# Nanobody substitutions against a DUF5348 protein

The target is a DUF5348 domain-containing protein from Psychrobacillus.

Target sequence: MIGLLTKNSQGRYAFYNGFYFKTGDAIEIKLDYYHWVQTIIKQKDEDYYLKDFPNLKIEGLTARKVV

Starting nanobody, numbered sequentially along the chain: QVQLVESGGGSVQAGGSLRLSCAASGRIDSRGYMAWFRQAPGKERENVAVIFVGNDSTYYAESVKGRFTISRDNAKNTVYLQMNSLKPEDTAVYYCAAQNRPGGDGDYGGGTTYWGQGTQVTVSS

Computed backbone of the complex, before any changes:
């Protein structure tokens, strides 16, 4: 499952089809057009961040679900 | 399996330079990457730079762009981090990392990340 991440009405980052990531989920993201990196989505206070890329904006990233 | 050994850490004054090296034992998949991360006291570990094995494209954290350069010597299976214009806020333990096989089509059971032991970088004002 691959898509662009946007924050849904509940404040979670989700795909267009409604699948959303929970705190602690493994996630793969693209840092360029060609390559995937795996990290973990985490929460601090009421906002989400990527464990290995805490300053990377999540909105609009291409991501895929880790099975 | 991949083992990573960092070297080149030390103490420098602000404005100085250091070059970190990381030798890898074992193969990094052409769809994988090598990278540098750092962890300052009381902070979570954060990515500093990534180099992708397949095409040597790079990614840098915003805080180091223009000052740090990641590079790779495929023949030596080694990744480097050239750190210029160092600031006290760059003080951290620097870790080499490699991630095999996040790639291909569809959903995957993810890639494996290997970590080195870390090397201390201290930048004094």
């Amino acid at each position: 499952m691959i898509g662009l991440l946007t924050k849904n009405s509940q404040g979670r980052y989700a795909f267009y089809n409604g699948f959303y990531f929970k705190t602690g989920d493994a996630i793969e993201i693209k840092l360029d057009y060609y390559h995937w990196v795996q990290t973990i989505i985490k929460q601090k206070d009421e906002d989400y961040y990527l464990k290995d890329f805490p300053n990377l904006k999540i909105e609009g990233l291409t991501a895929r679900k880790v099975v | 399996q991949v083992q990573l050994v960092e070297s080149g850490g030390g103490s420098v004054q602000a404005g100085g330079s250091l070059r970190l090296s990381c030798a890898a034992s074992g193969r990094i998949d052409s769809r994988g990457y090598m990278a540098w991360f750092r962890q300052a006291p009381g902070k979570e570990r954060e990515n500093v730079a990534v180099i992708f094995v397949g095409n040597d494209s790079t990614y840098y954290a915003e805080s180091v762009k223009g000052r740090f350069t990641i590079s790779r010597d495929n023949a030596k299976n080694t990744v480097y981090l050239q750190m210029n214009s160092l600031k006290p806020e760059d003080t951290a333990v620097y870790y080499c990392a490699a991630q095999n096989r996040p790639g291909g089509d569809g959903d995957y059971g993810g890639g494996t990340t290997y970590w080195g032991q870390g090397t201390q970088v201290t930048v004094s004002s």

The structures here are modeled, so read every effect on binding as a prediction, not a measurement.

## Candidate 1

The binder takes F to V at position 52 in CDR2 and P to R at position 102 in CDR3. Against the starting design, the pair is computed to be unfavorable. Binder F52 rests against target D32, H35 and V37, while binder P102 has no lasting contact. The variant cannot be placed reliably. Valine may be too small to replace the ring, though either substitution could be responsible.

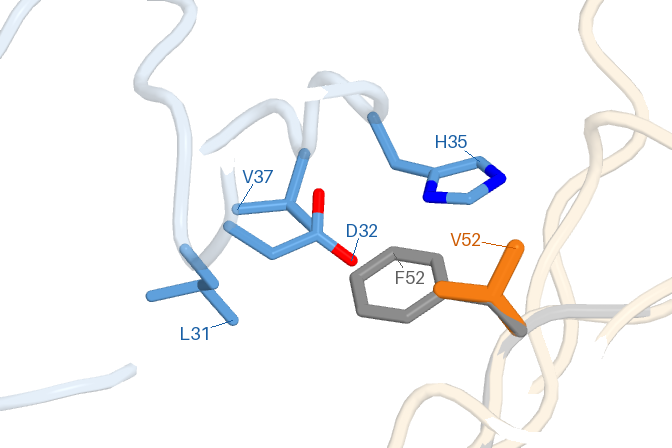
F to V at position 52, overlaid on the parent pose, with the old side chain gray, the new one orange and target L31, D32, H35 and V37 blue. The close-ups each come from a single predicted structure, whose polar contacts are dashed; the discussion ignores those that don't recur across predictions.

## Candidate 2

Y to R at position 59 in CDR2, with G to S at position 109 in CDR3, is computed to be unfavorable. Binder Y59 covers target L31 and F53, whereas binder G109 only grazes target V66. No dependable binding mode emerges afterward, perhaps because a charge suits that hydrophobic patch poorly.

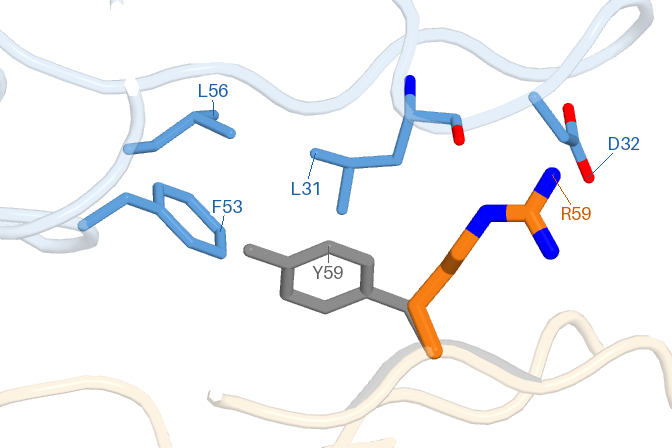
Y to R at position 59, overlaid on the parent pose, with target L31, D32, F53 and L56.

## Candidate 3

The sole substitution is Y to K at position 59, and it is computed to be unfavorable. The binder's placement becomes uncertain. Target L31 and F53 probably prefer a broad ring to a flexible, charged chain.

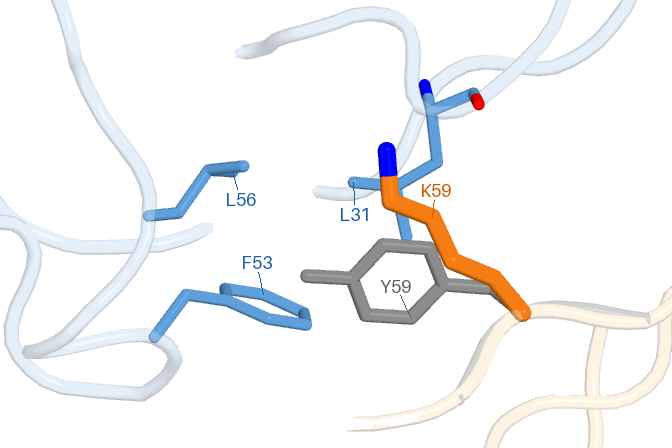
Y to K at position 59, overlaid on the parent pose, with target L31, F53 and L56.

## Candidate 4

G to R at position 110 in CDR3 is computed to be neutral, so the parent sequence stays. The glycine brushes target E28 and Q38. Arginine could in principle pair with that glutamate, but it finds no consistent partner.

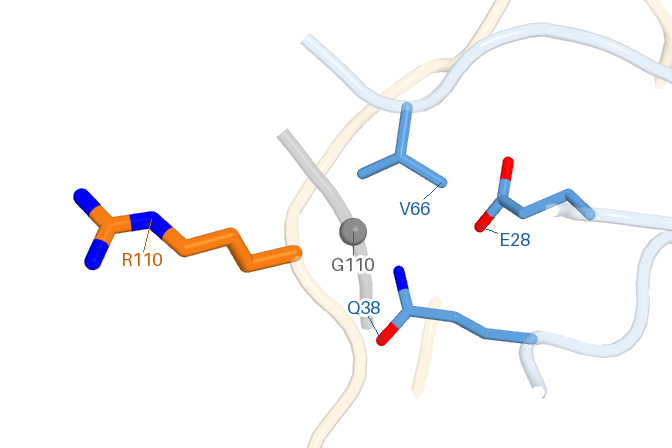
G to R at position 110, with target E28, Q38 and V66.

## Candidate 5

On its own, F to Y at position 52 is computed to be unfavorable. The parent's ring lies against target D32, H35 and V37, and adding just a hydroxyl leaves the complex poorly defined. The site may lack room for that group, or a hydrogen-bond partner for it.

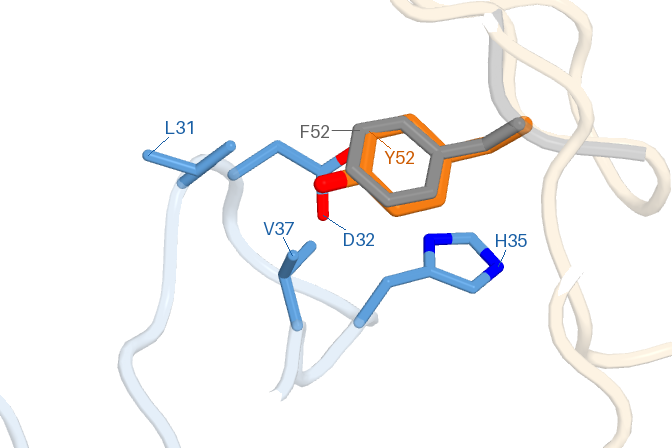
F to Y at position 52, with target L31, D32, H35 and V37.

## Candidate 6

This candidate combines V to F at position 50 and F to N at position 52 in CDR2 with G to E at position 103 in CDR3. The set is computed to be unfavorable. Binder V50 lightly touches target L31 and F53, and binder G103 has no stable contact. Losing the binder's F52 ring is a plausible cause, but the substitutions are not separated and the new geometry is unreliable.

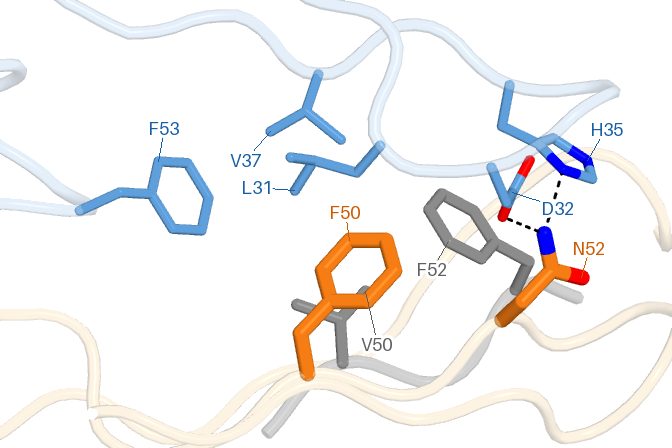
F to N at position 52 and V to F at position 50, with target L31, D32, H35, V37 and F53.

## Candidate 7

In CDR2, S to I at position 57 is computed to be unfavorable. The serine hydrogen-bonds to target D32, and the variant has no trustworthy placement. Isoleucine's side chain cannot make that bond, which suggests that a small polar group matters here.

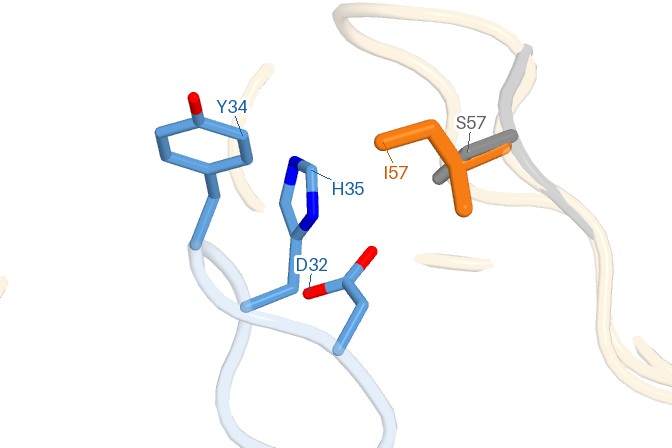
S to I at position 57, overlaid on the parent pose, with target D32, Y34 and H35.

## Candidate 8

Y to I at position 59 comes with D to L at position 107 in CDR3, and the result is computed to be unfavorable. The binder gives up its ring on target L31 and F53, plus an aspartate that hydrogen-bonds to the target's M1 backbone and leans on its V67. Either loss may matter; the new complex is too uncertain to tell.

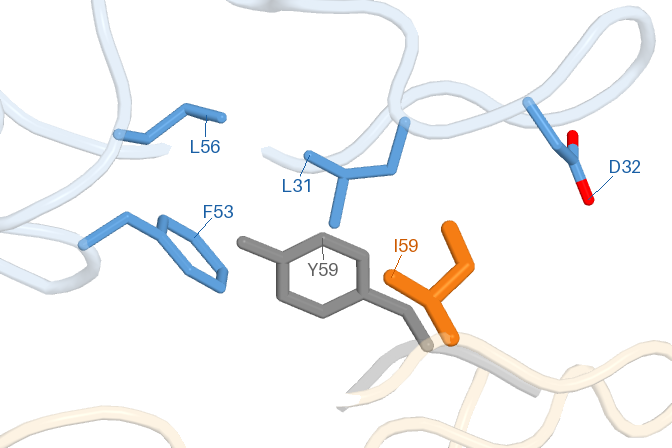
Y to I at position 59, with target L31, D32, F53 and L56.

## Candidate 9

G to N at position 106 and D to N at position 107, both in CDR3, are together computed to be favorable and enter the parent sequence. Binder position 106 loses its backbone hydrogen bond to target R64. Position 107 leaves target M1 and V67 and only skims target R64. Meanwhile, the binder's G109 backbone gains a hydrogen bond to target E28. The local losses do not explain the benefit, which may come from the loop resettling.

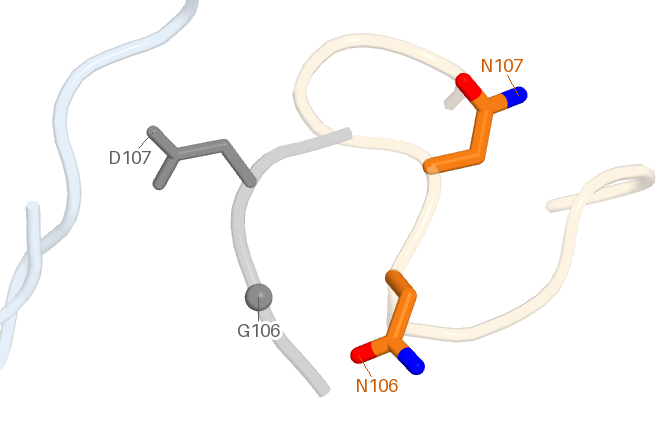
D to N at position 107 and G to N at position 106, with the old binder overlaid on the new pose and no target residue close enough to draw.

## Candidate 10

Made alone in the new parent sequence, Y to R at position 59 is computed to be strongly unfavorable. The tyrosine sits against target L31, F53 and L56; with arginine, no convincing complex is predicted. As with lysine, the likely problem is charge on a nonpolar surface.

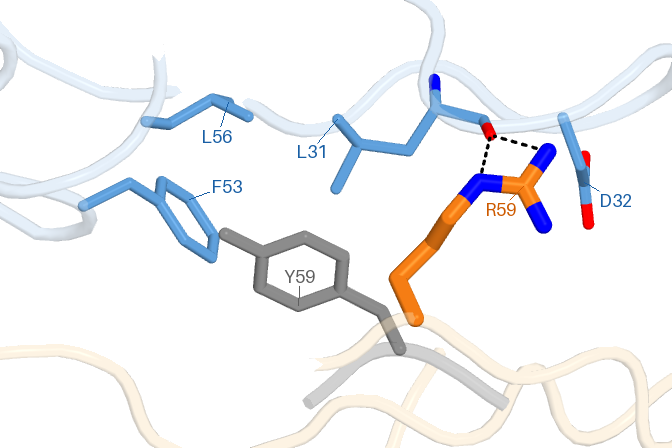
Y to R at position 59, with target L31, D32, F53 and L56.

## Candidate 11

G to I at position 54 in CDR2 is computed to be strongly unfavorable. The glycine hardly reaches target H35, yet replacing it leaves the binding mode unresolved. A branched side chain may crowd that histidine or disturb a turn that needs glycine's flexibility.

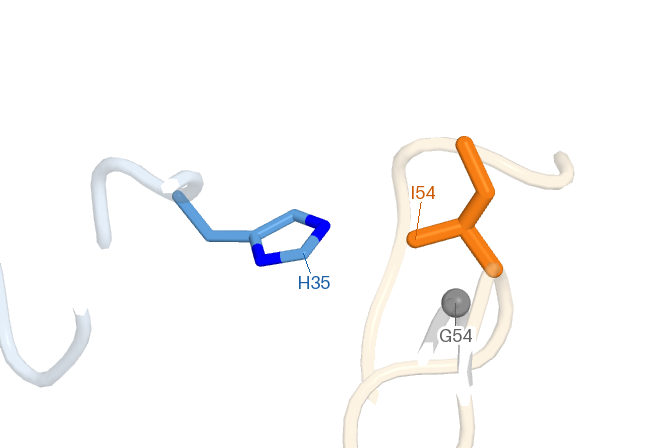
G to I at position 54, with target H35.

## Candidate 12

The substitution is N to H at position 55 in CDR2. It is computed to be about neutral and is not kept. Glancing contacts with target D32, Y34 and H35 become firmer packing against Y34 and H35, so closer contact need not improve a design.

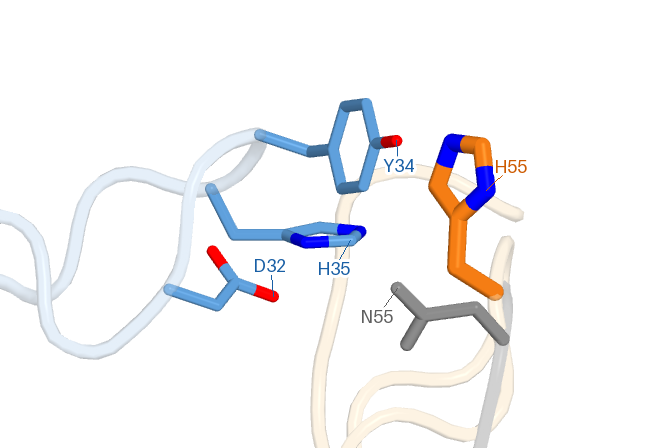
N to H at position 55, with target D32, Y34 and H35.

## Candidate 13

In CDR3, G to A at position 111 is computed to be favorable and is carried forward. Glycine only brushes target E28 and Q38, whereas alanine settles against Q38. The methyl group may fill a small gap, stiffen the loop, or both.

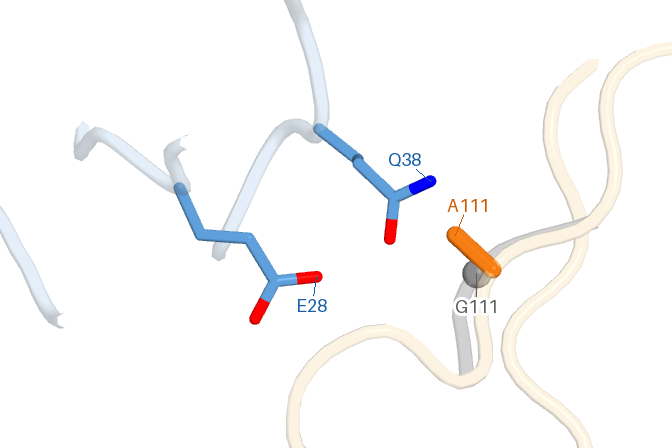
G to A at position 111, with target E28 and Q38.

## Candidate 14

Y to R at position 108 in CDR3 is computed to be neutral, leaving the parent sequence unchanged. Tyrosine lies against target I2 and R64, while arginine just reaches target V67.

Binder R101 and D105 lose contacts with target W36, and binder G109 loses its bond to target E28. In exchange, binder N106 and N107 engage target R64, and N107 hydrogen-bonds to the target's K65 backbone. These shifts may roughly cancel.

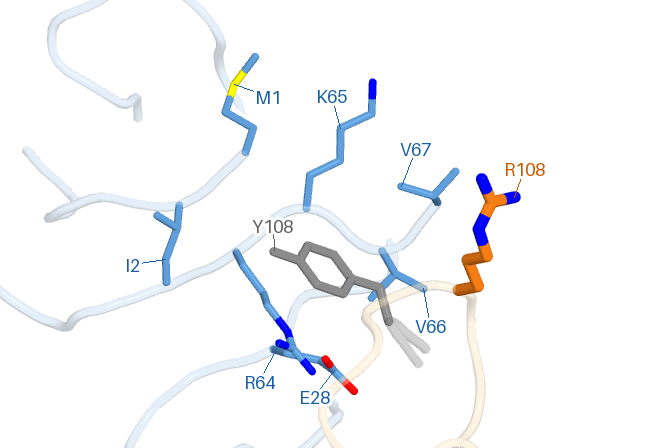
Y to R at position 108, with target residues including I2, E28, R64, K65 and V67.

## Candidate 15

Changing R to W at position 101 in CDR3 is computed to be unfavorable. Although near the like charge of target R64, the arginine forms a salt bridge with target E28 and hydrogen-bonds to the target's W36 backbone. Tryptophan instead lies against target W36 and V37. Binder D105 also loses contacts with target W36 and R64, and binder Y108 with target I2. The new packing apparently cannot repay these losses.

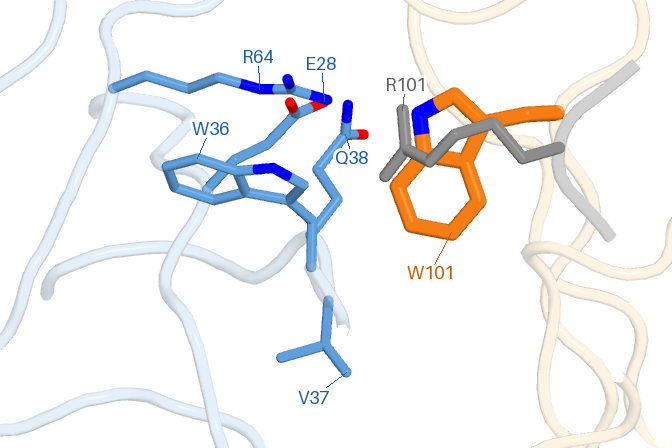
R to W at position 101, with target E28, W36, V37, Q38 and R64.

## Candidate 16

R to K at position 31 in CDR1, Y to F at position 59 and G to T at position 109 arrive together. The combination is computed to be favorable and becomes the parent sequence.

Binder K31 grazes target H35 as arginine does. Binder F59 keeps the contacts with target L31, F53 and L56, suggesting that the hydroxyl is dispensable. Binder T109 loses the backbone bond to target E28, and binder R101 its bond to target W36. Binder N107 gains packing against target R64 and a hydrogen bond to the target's K65 backbone, while binder Y108 moves from target I2 and R64 to V67. No single substitution can take the credit.

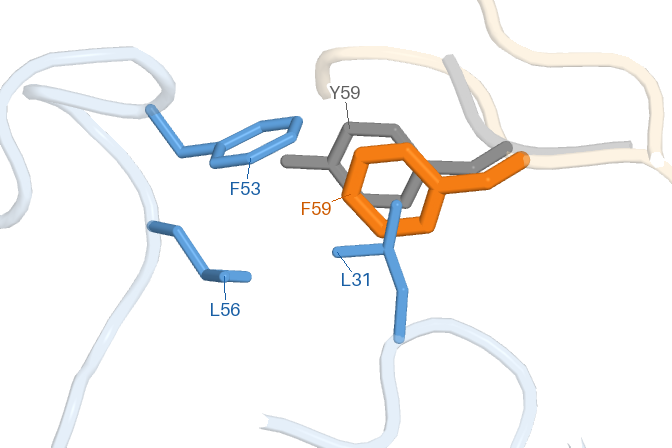
Y to F at position 59, with target L31, F53 and L56.

## Candidate 17

Together, V to L at position 50, F to L at position 59 and N to S at position 107 are computed to be unfavorable. Binder L50 meets target F53 more fully, but binder L59 retains only target L31. Binder S107 keeps target R64 while losing K65 and V67, and binder R45 comes near the like charge of target K51. The smaller side chains at 59 and 107 may lack reach, though neither is tested alone.

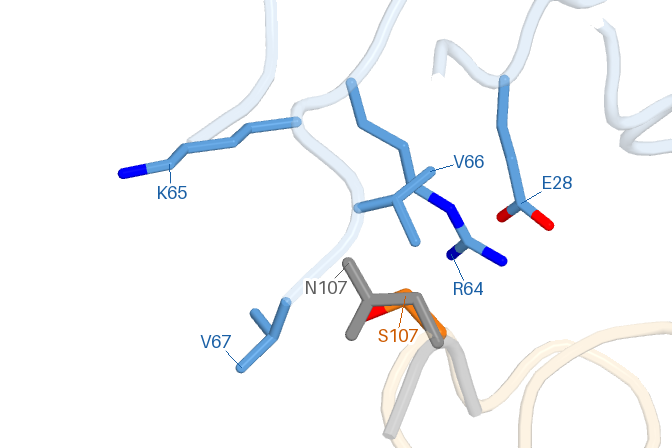
N to S at position 107, with target E28, R64, K65, V66 and V67.

## Candidate 18

F to Y at position 52 plus F to Y at position 59 is computed to be strongly unfavorable. In the parent, binder F52 contacts target L31, D32, H35 and V37, and binder F59 contacts target L31, F53 and L56. The variant cannot be positioned with confidence. Position 52 is the likelier cause, since tyrosine there is unfavorable alone and earlier parents carry Y59.

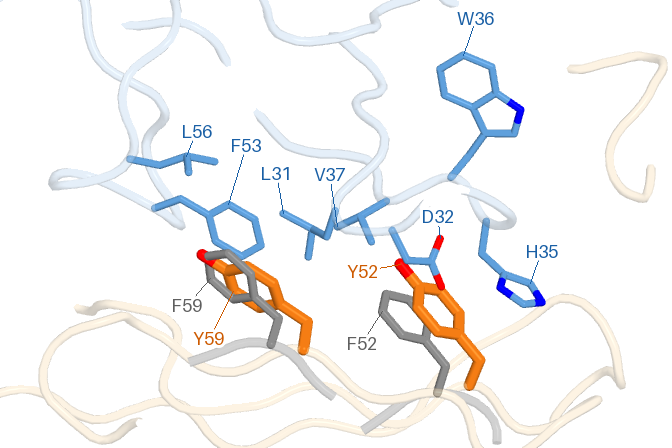
F to Y at positions 52 and 59, with target L31, D32, H35, W36, V37, F53 and L56.

## Candidate 19

Y to F at position 33 in CDR1 is computed to be favorable and is kept. Either ring rests on target V37. The new contacts appear in the binder's framework: F37 meets target F53, R45 forms a salt bridge with target D52, and W115 lies against that same aspartate. Removing the hydroxyl may let the whole face seat more closely.

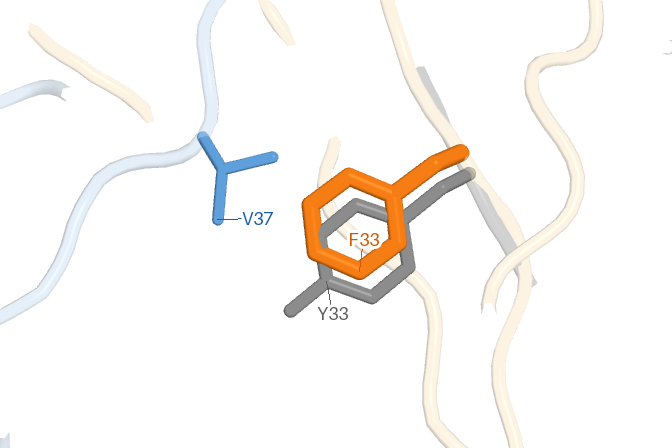
Y to F at position 33, with target V37.

## What this target wants from a binder

Candidate 19 is the best design overall and is computed to be far more favorable than the start. It carries the new residues K31, F33, F59, N106, N107, T109 and A111.

Final sequence: QVQLVESGGGSVQAGGSLRLSCAASGRIDSKGFMAWFRQAPGKERENVAVIFVGNDSTFYAESVKGRFTISRDNAKNTVYLQMNSLKPEDTAVYYCAAQNRPGGDNNYTGATTYWGQGTQVTVSS

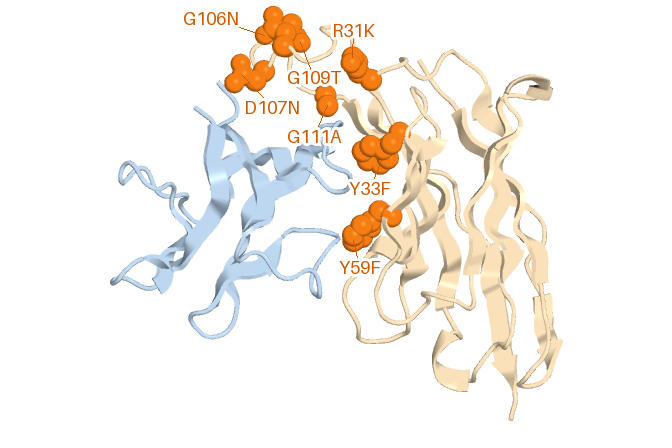
The whole final complex, with the target pale blue, the binder pale orange and side chains that differ from the start as orange spheres.

The predictions favor aromatic rings on the target's hydrophobic surface: binder F33 on target V37, binder F52 among target L31, D32, H35 and V37, and binder F59 on target L31 and L56. Tyrosine is tolerated at 59 but disfavored at 52. Nearby, they favor glycine at binder position 54 and serine at 57, which bonds to target D32.

In CDR3, they favor a positive R101 opposite target E28 and a small A111 against target Q38. The best design also sets the polar binder N107 along target R64, K65 and V67. Other contacts are present but never varied: binder Q99 bonds to the target's Q38 backbone, and framework F37, E44, R45, E46, N47 and W115 meet target Y49 and D52 through N55.

The predictions argue against positive charge at binder position 59, bulky branched side chains at 54 or 57, and trading the salt bridge at 101 for aromatic packing. They also lean against replacing the rings at 52 or 59 with smaller side chains, though that evidence comes from combined substitutions.